The target is a DNA-binding protein from Sulfolobales: MSKDEKEEEKKVDVKSLVNIIPPASSLKKSKAPPKEKRVKMKKRPDVDQGIILISSKLATELGISDEAEVSVKGKRAKFKVIIQDGLPDTEIYGNDADMIKLGLEDNSTVSVRASK

The starting binder is a nanobody: EVQLVESGGGVVQPGGSLRLSCAASGFTFSSYTMYWYRQAAGIERELIASISSRGSTKYVDSVKGRFTISRDNSENTMYLQMNSLRAEDTGLYYCAKLGLRNKDWPPPRPSYLYWGQGTLVTVSS

Folding the sequences together gives this model.
Amino acid sequence: MSKDEKEEEKKVDVKSLVNIIPPASSLKKSKAPPKEKRVKMKKRPDVDQGIILISSKLATELGISDEAEVSVKGKRAKFKVIIQDGLPDTEIYGNDADMIKLGLEDNSTVSVRASK
Amino acid sequence: EVQLVESGGGVVQPGGSLRLSCAASGFTFSSYTMYWYRQAAGIERELIASISSRGSTKYVDSVKGRFTISRDNSENTMYLQMNSLRAEDTGLYYCAKLGLRNKDWPPPRPSYLYWGQGTLVTVSS
Repeated sequence: MSKDEKEEEKKVDVKSLVNIIPPASSLKKSKAPPKEKRVKMKKRPDVDQGIILISSKLATELGISDEAEVSVKGKRAKFKVIIQDGLPDTEIYGNDADMIKLGLEDNSTVSVRASK
Repeated sequence: EVQLVESGGGVVQPGGSLRLSCAASGFTFSSYTMYWYRQAAGIERELIASISSRGSTKYVDSVKGRFTISRDNSENTMYLQMNSLRAEDTGLYYCAKLGLRNKDWPPPRPSYLYWGQGTLVTVSS
């Protein structure tokens, strides 16, 4: 059915390992890339431009505190983050205008990661 | 684009008064809770007062009775009237808005806020 999430993420075990402990040697050469996750992005009318809402579980998983980067099809944008309990850890929520700027319809799949 | 511009800071003697203004643009000002924060040298920013979209006000104990927050939605401006100023009130004063509308947030994390650049208040003899 929707195999893009699973098939594109064939290294699910590797992503889980990246979430636990990055190797010390990978930190010596350059800044380790932030952990990232594919999620659904949904629009919310009460969210300001430049902001995304995410769950506390997703924020902890990705090491996100106050800023995140969302990417899709070669487009990237930084967002301020508001963390709310009770949200699914498979979704993020944003302003309609921001989603239009990224070329997204409601419930589109994006990658999210900590900005720094 | 959200913009918050503070003004009205200056140098005053202890016991004096100042009125700070925060001119807002780029959003529907009347729908947002607005905040005043201050930052003394070497200290993290602290919340001092808030005013909800409906006009409900809250203050920290150190400024109650001396400071009055208010808003004029027709001018898109928030104010802080500061009376009986003390040396400990010296600092950089910031206005801030929450990134969600129609929400009365309890003291928010600073990261949830859009910030102005600040206006300096110096209380010295």

The site combines a target loop bearing Asp46 and Asp48, a hydrophobic strand surface including Ile51, Leu53 and Ile82, and a second loop bearing Asp66. The nanobody meets it with CDR3 and with Tyr32 of CDR1. Numbering is sequential along each chain and follows no antibody scheme.

All structures and binding effects described here are computed predictions, not experimental findings. Each trial mutates the best design so far, called the template.

## Trial 1: Y32N

The Y32N variant is expected to be a weaker binder. Tyr32 hydrogen-bonds to target Asp48 and rests against it, whereas the variant cannot be placed reliably. Asparagine can also donate a hydrogen bond, but probably lacks the ring's reach and packing surface.

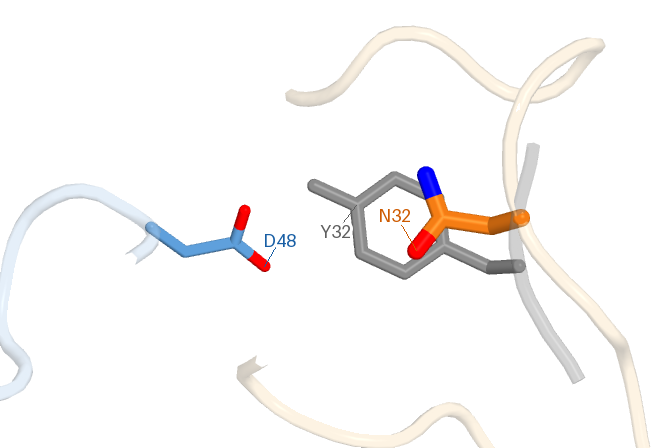
Y32N beside target Asp48, with the old side chain gray, the new one orange and target residues blue. Each close-up shows one of several predicted models, with close polar atoms joined by dashes; the description keeps to bonds found in a majority of the models.

## Trial 2: L100I, K103Q, W105L

With L100I, K103Q and W105L, the modelled interface improves, and this variant becomes the template. Leu100 lies against target Val47 and Ile82, while Ile100 meets Asp46, Leu53 and Ile82. Binder position 103 has no persistent contact before or after, and 105 gives up only a glancing one with Ile82. Isoleucine's branching may suit the hydrophobic patch, although its contribution is not isolated.

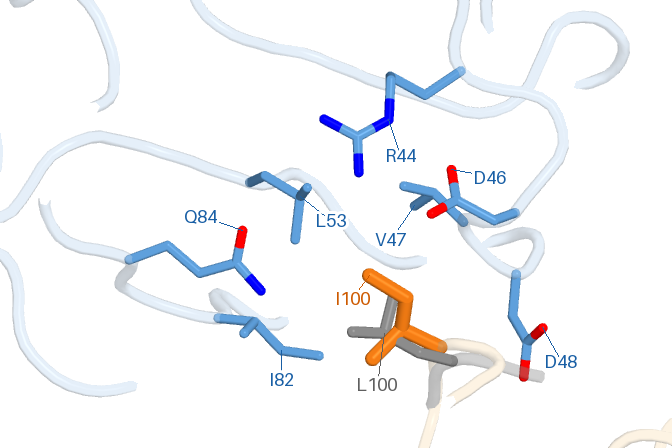
L100I among target residues including Asp46, Val47, Leu53 and Ile82.

## Trial 3: R101L

R101L is predicted to be severely damaging. Arg101 hydrogen-bonds to the backbone of target Pro45 and engages Asp46 through packing and a bond between backbones. With leucine, no credible binding geometry emerges, suggesting that a branched, nonpolar side chain suits this acidic loop poorly.

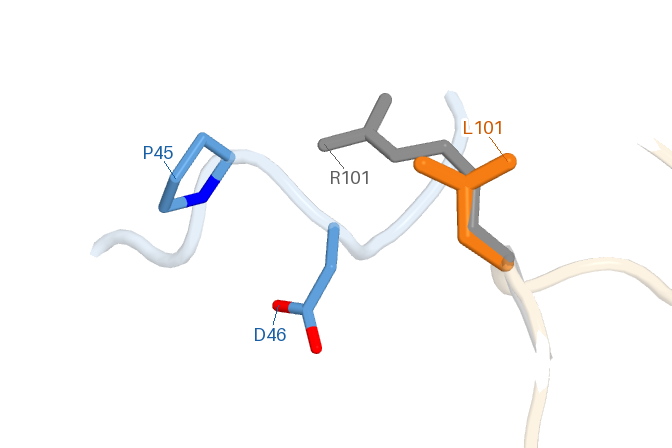
R101L with target Pro45 and Asp46.

## Trial 4: G99I, R101K, Y114R

The calculation strongly disfavors G99I, R101K and Y114R together. In the template, Gly99 bonds backbone to backbone with target Asp48, Arg101 holds Pro45 and Asp46, and Tyr114 touches Ile51 while bonding to the Gln49 backbone. The variant's placement is uncertain, and no single mutation can be blamed.

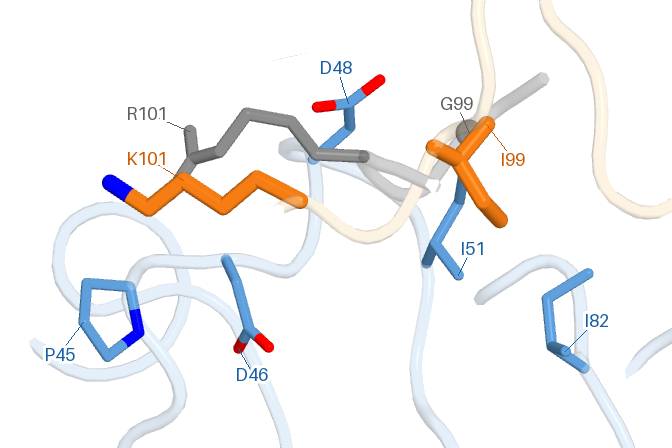
G99I and R101K near target Pro45, Asp46 and Asp48.

## Trial 5: G99H, L113Y

Combining G99H with L113Y is expected to reduce affinity. Both original residues hydrogen-bond through their backbones, Gly99 to target Asp48 and Leu113 to target Lys80. The new rings might disturb that alignment, but the model offers no dependable arrangement to inspect.

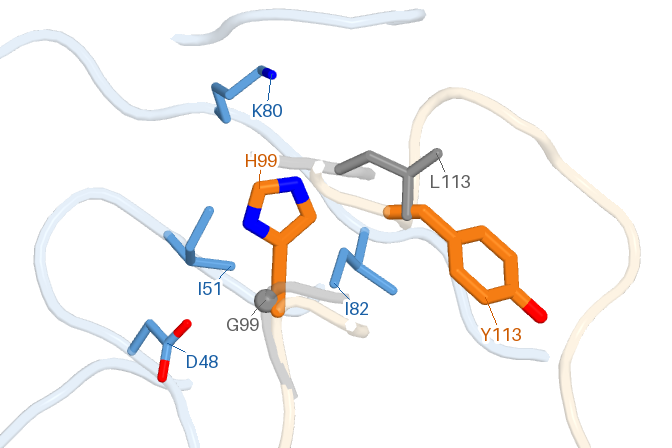
G99H and L113Y with target Asp48, Ile51, Lys80 and Ile82.

## Trial 6: K97I, G99R

Under K97I and G99R, the modelled interface deteriorates sharply, leaving no well-defined complex. Isoleucine cannot reproduce the salt bridge from Lys97 to target Asp48. Arginine brings a positive charge to position 99, where glycine bonds to the same aspartate's backbone, but apparently does not compensate.

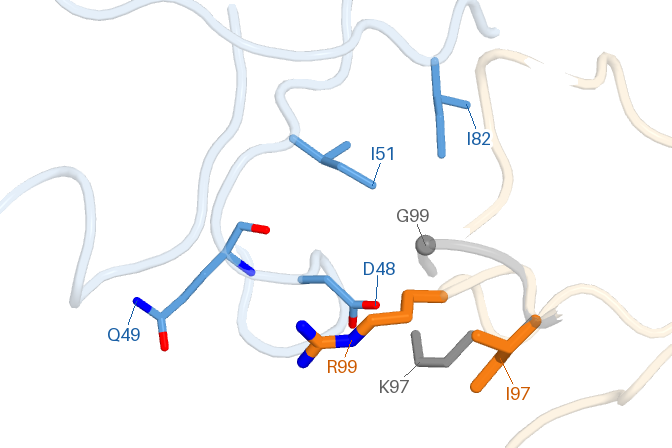
K97I and G99R laid onto the template's pose, near target Asp48, Gln49, Ile51 and Ile82.

## Trial 7: Y32V, I100R, S111G

A variant carrying Y32V, I100R and S111G is expected to be a much weaker binder. Its position on the target is unresolved, and each change could contribute. The hydroxyls linking Tyr32 to target Asp48 and Ser111 to target Asp66 disappear, and a charged residue replaces Ile100 at the hydrophobic patch.

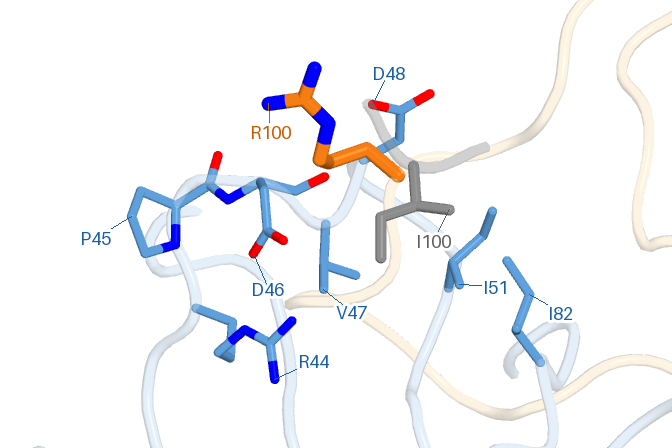
I100R superimposed on the template's pose, near target Arg44, Asp46, Val47 and Ile82.

## Trial 8: Y114K

Y114K is predicted to be advantageous and is carried forward. Tyrosine's contacts with target Gln49 and Ile51 vanish, lysine finds no lasting partner, and binder Leu113 loses its bond to target Lys80. The contacts therefore do not explain the gain, though added positive charge near an acidic loop may help.

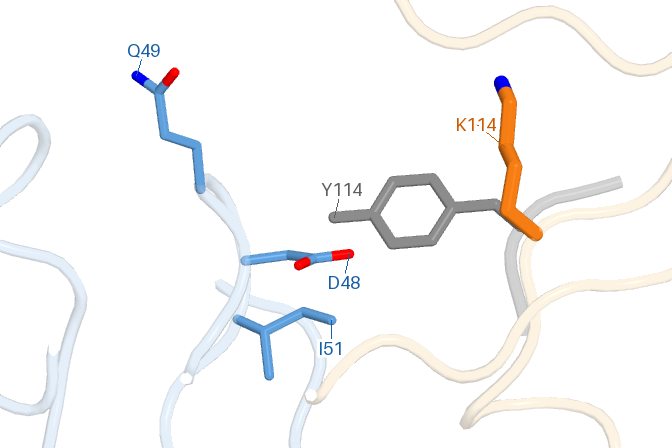
Y114K with target Asp48, Gln49 and Ile51.

## Trial 9: S111D

S111D is expected to reduce affinity greatly. Ser111 sits against target Asp66 and hydrogen-bonds to it, while the aspartate variant has no convincing bound orientation. Repulsion between neighboring carboxylates is a likely cause.

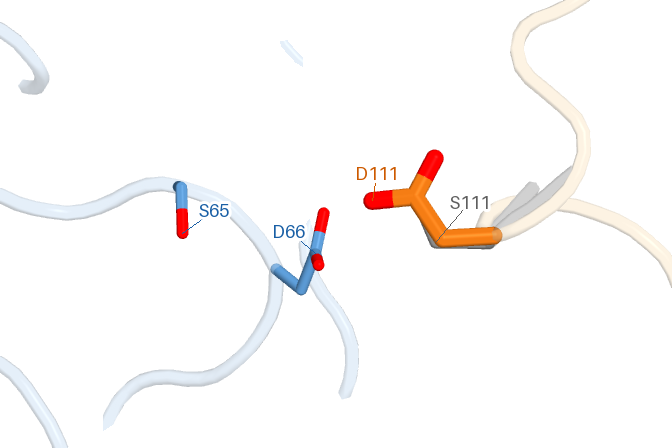
S111D laid onto the template's pose beside target Ser65 and Asp66.

## Trial 10: Y32P, G99I, R101S

Together, Y32P, G99I and R101S are heavily disfavored by the calculation. All three original residues grip the target loop running from Pro45 to Asp48, and the variant cannot be positioned with confidence. Losing the hydroxyl of Tyr32 and the long cationic side chain of Arg101 plausibly contributes.

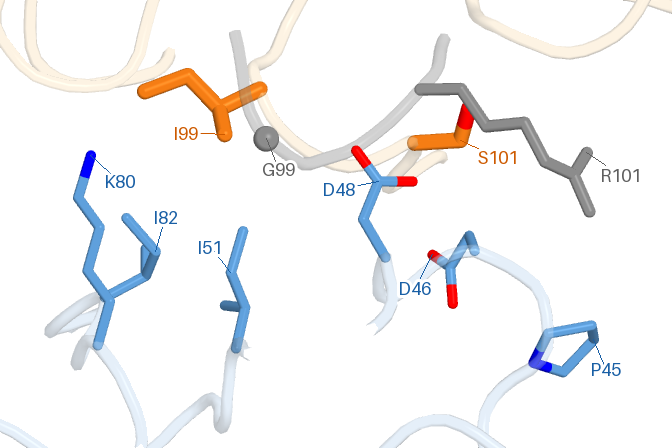
G99I and R101S amid target residues including Pro45, Asp46 and Asp48.

## Trial 11: Q103L, S111N

The pair Q103L and S111N is predicted to be highly damaging. In the current template, Gln103 hydrogen-bonds to target Gln84, and Ser111 to target Asp66. Leucine's side chain cannot make the first bond, and asparagine may be too large for the second, though the variant's geometry is too uncertain to confirm this.

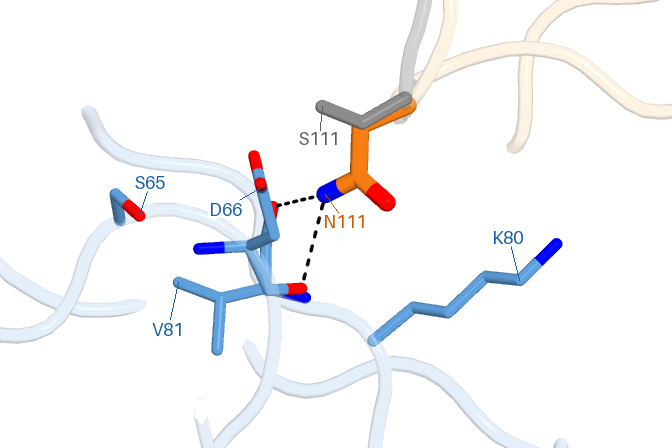
S111N with target Ser65, Asp66, Lys80 and Val81.

## Trial 12: G99Y, R101K

G99Y with R101K is expected to enhance affinity, and both enter the template. Tyr99 keeps the backbone bond to target Asp48 and adds packing against Asp48, Ile51 and Lys80. Lys101 retains arginine's contacts with target Asp46 but not its bond to Pro45. Elsewhere, binder Gln103 loses its bond to Gln84, Ser111 its packing against Asp66, and Tyr112 its contact with Val81. The ring's new packing may offset these losses.

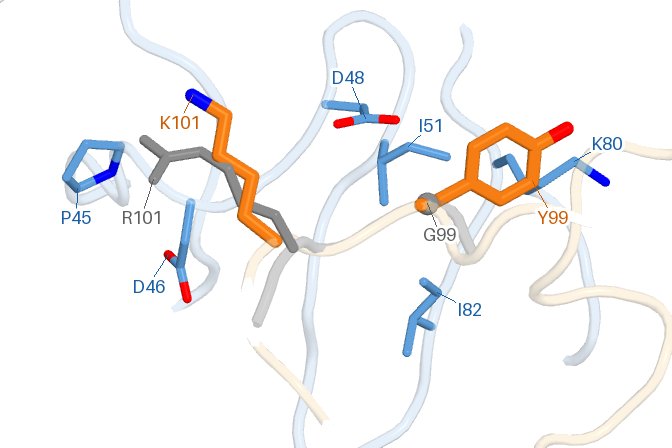
G99Y and R101K near target Asp46, Asp48, Ile51 and Lys80.

## Trial 13: Y99P, Y112N

With Y99P and Y112N, the modelled interface deteriorates markedly. Pro99 preserves the backbone bond to target Asp48 but exchanges contact with Lys80 for Ile82. Asn112 still touches target Ile82, yet bonds to the backbone of Val81 instead of Ile83. Lost aromatic surface may explain why these contacts serve less well.

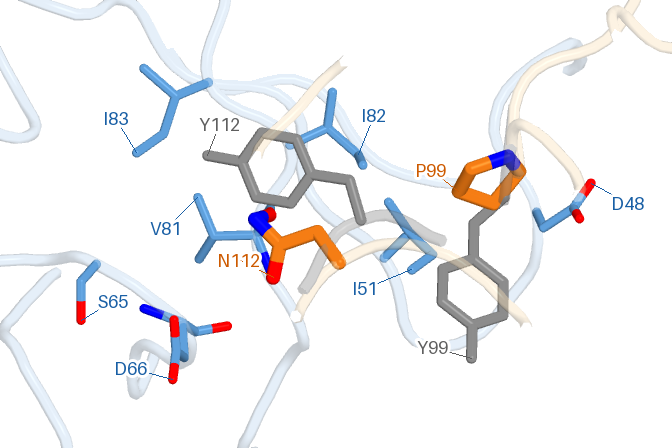
Y99P and Y112N, with the old binder laid onto the new pose, near target Asp48, Val81, Ile82 and Ile83.

## Trial 14: Y32F, Y99F

Y32F and Y99F yield what is expected to be a far weaker binder, with no settled placement. Both rings remain, but each loses its hydroxyl. Tyr99 bonds to target Asp48 through its backbone, so the Tyr32 hydroxyl is the likelier loss to matter, although the pair does not separate them.

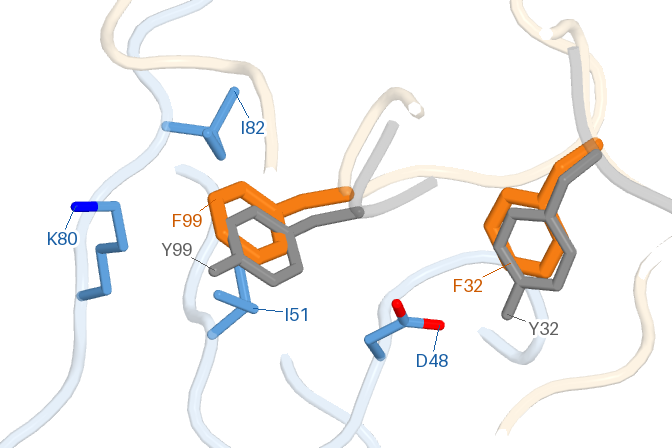
Y32F and Y99F with target Asp48, Ile51, Lys80 and Ile82.

## Trial 15: Y99G, P107L

Y99G with P107L is favored by the calculation and gives the new template. Gly99 surrenders the ring's packing but keeps the backbone bond to target Asp48. Binder Gln103, Ser111 and Tyr112 regain their respective contacts with Gln84, Asp66 and Val81. Neither proline nor leucine at 107 steadily touches the target, so any effect there is presumably indirect. Either mutation might let CDR3 settle differently.

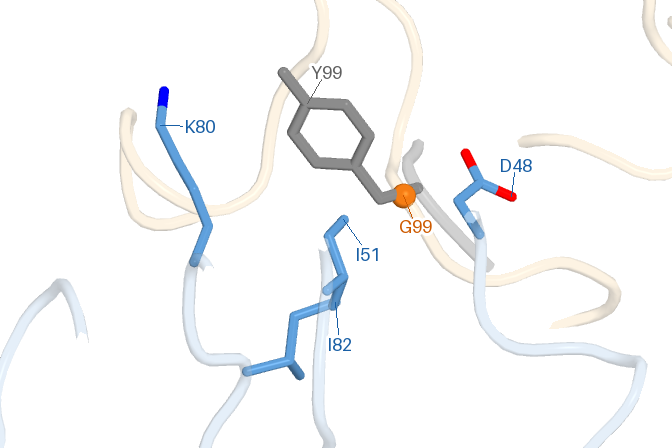
Y99G with target Asp48, Ile51, Lys80 and Ile82.

## Trial 16: Y32N, S111V, Y112L

Introducing Y32N, S111V and Y112L is predicted to be very damaging. The original residues hydrogen-bond to target Asp48, Asp66 and the Ile83 backbone, respectively, and Tyr112 also covers Val81 and Ile82. No trustworthy complex results, plausibly because all three hydroxyls are gone.

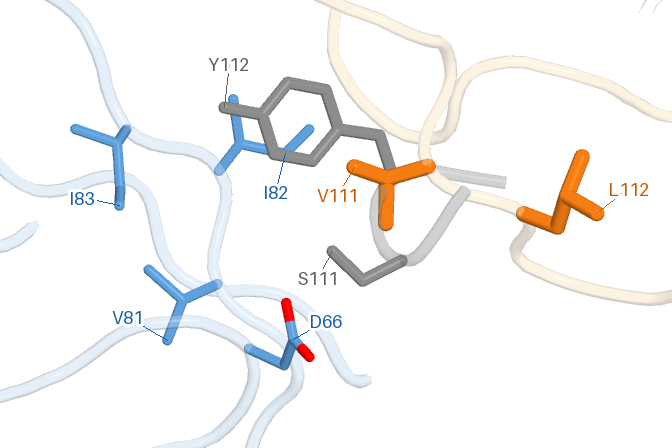
S111V and Y112L laid onto the template's pose, near target Asp66, Val81, Ile82 and Ile83.

## What the target wants

The best design comes from trial 15 and is expected to be a much stronger binder than the start. It carries L100I, R101K, K103Q, W105L, P107L and Y114K, and its interface is modelled with confidence.

Its sequence is: EVQLVESGGGVVQPGGSLRLSCAASGFTFSSYTMYWYRQAAGIERELIASISSRGSTKYVDSVKGRFTISRDNSENTMYLQMNSLRAEDTGLYYCAKLGIKNQDLPLPRPSYLKWGQGTLVTVSS

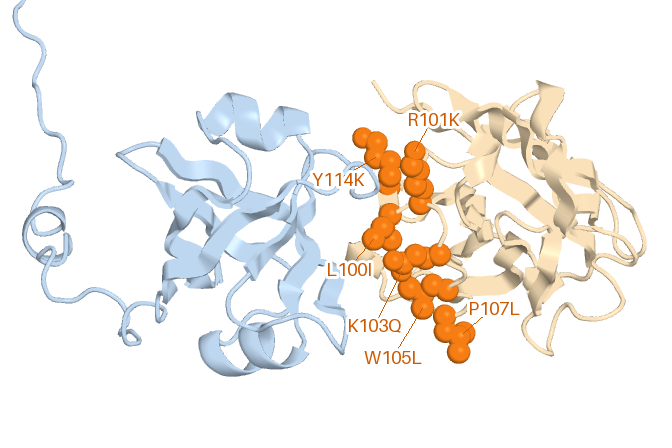
The whole final complex, with the target pale blue, the binder pale orange and side chains that differ from the start as orange spheres.

The predictions favor hydrophobic contact on the target's strands, flanked by hydrogen-bond donors and positive charges facing its aspartates. Target Asp48 is met by binder Tyr32, a salt bridge from Lys97 and the backbone of residue 99, where glycine and tyrosine both appear in favored designs. Target Asp46 suits a long, basic residue at binder position 101. On the strands, binder Ile100 lies against Leu53 and Ile82, while Tyr112 covers Val81 and Ile82 and bonds to the Ile83 backbone. Target Asp66 pairs with the small hydroxyl side chain of binder Ser111 and forms a salt bridge with Arg109, and binder Gln103 bonds to target Gln84. At binder position 114, lysine is preferred to tyrosine despite making no steady contact.

The single mutations that the predictions disfavor are asparagine at 32, leucine at 101 and aspartate at 111. Combined mutations also argue, less directly, against other replacements of Tyr32 or Ser111 and against giving up Lys97 or Tyr112.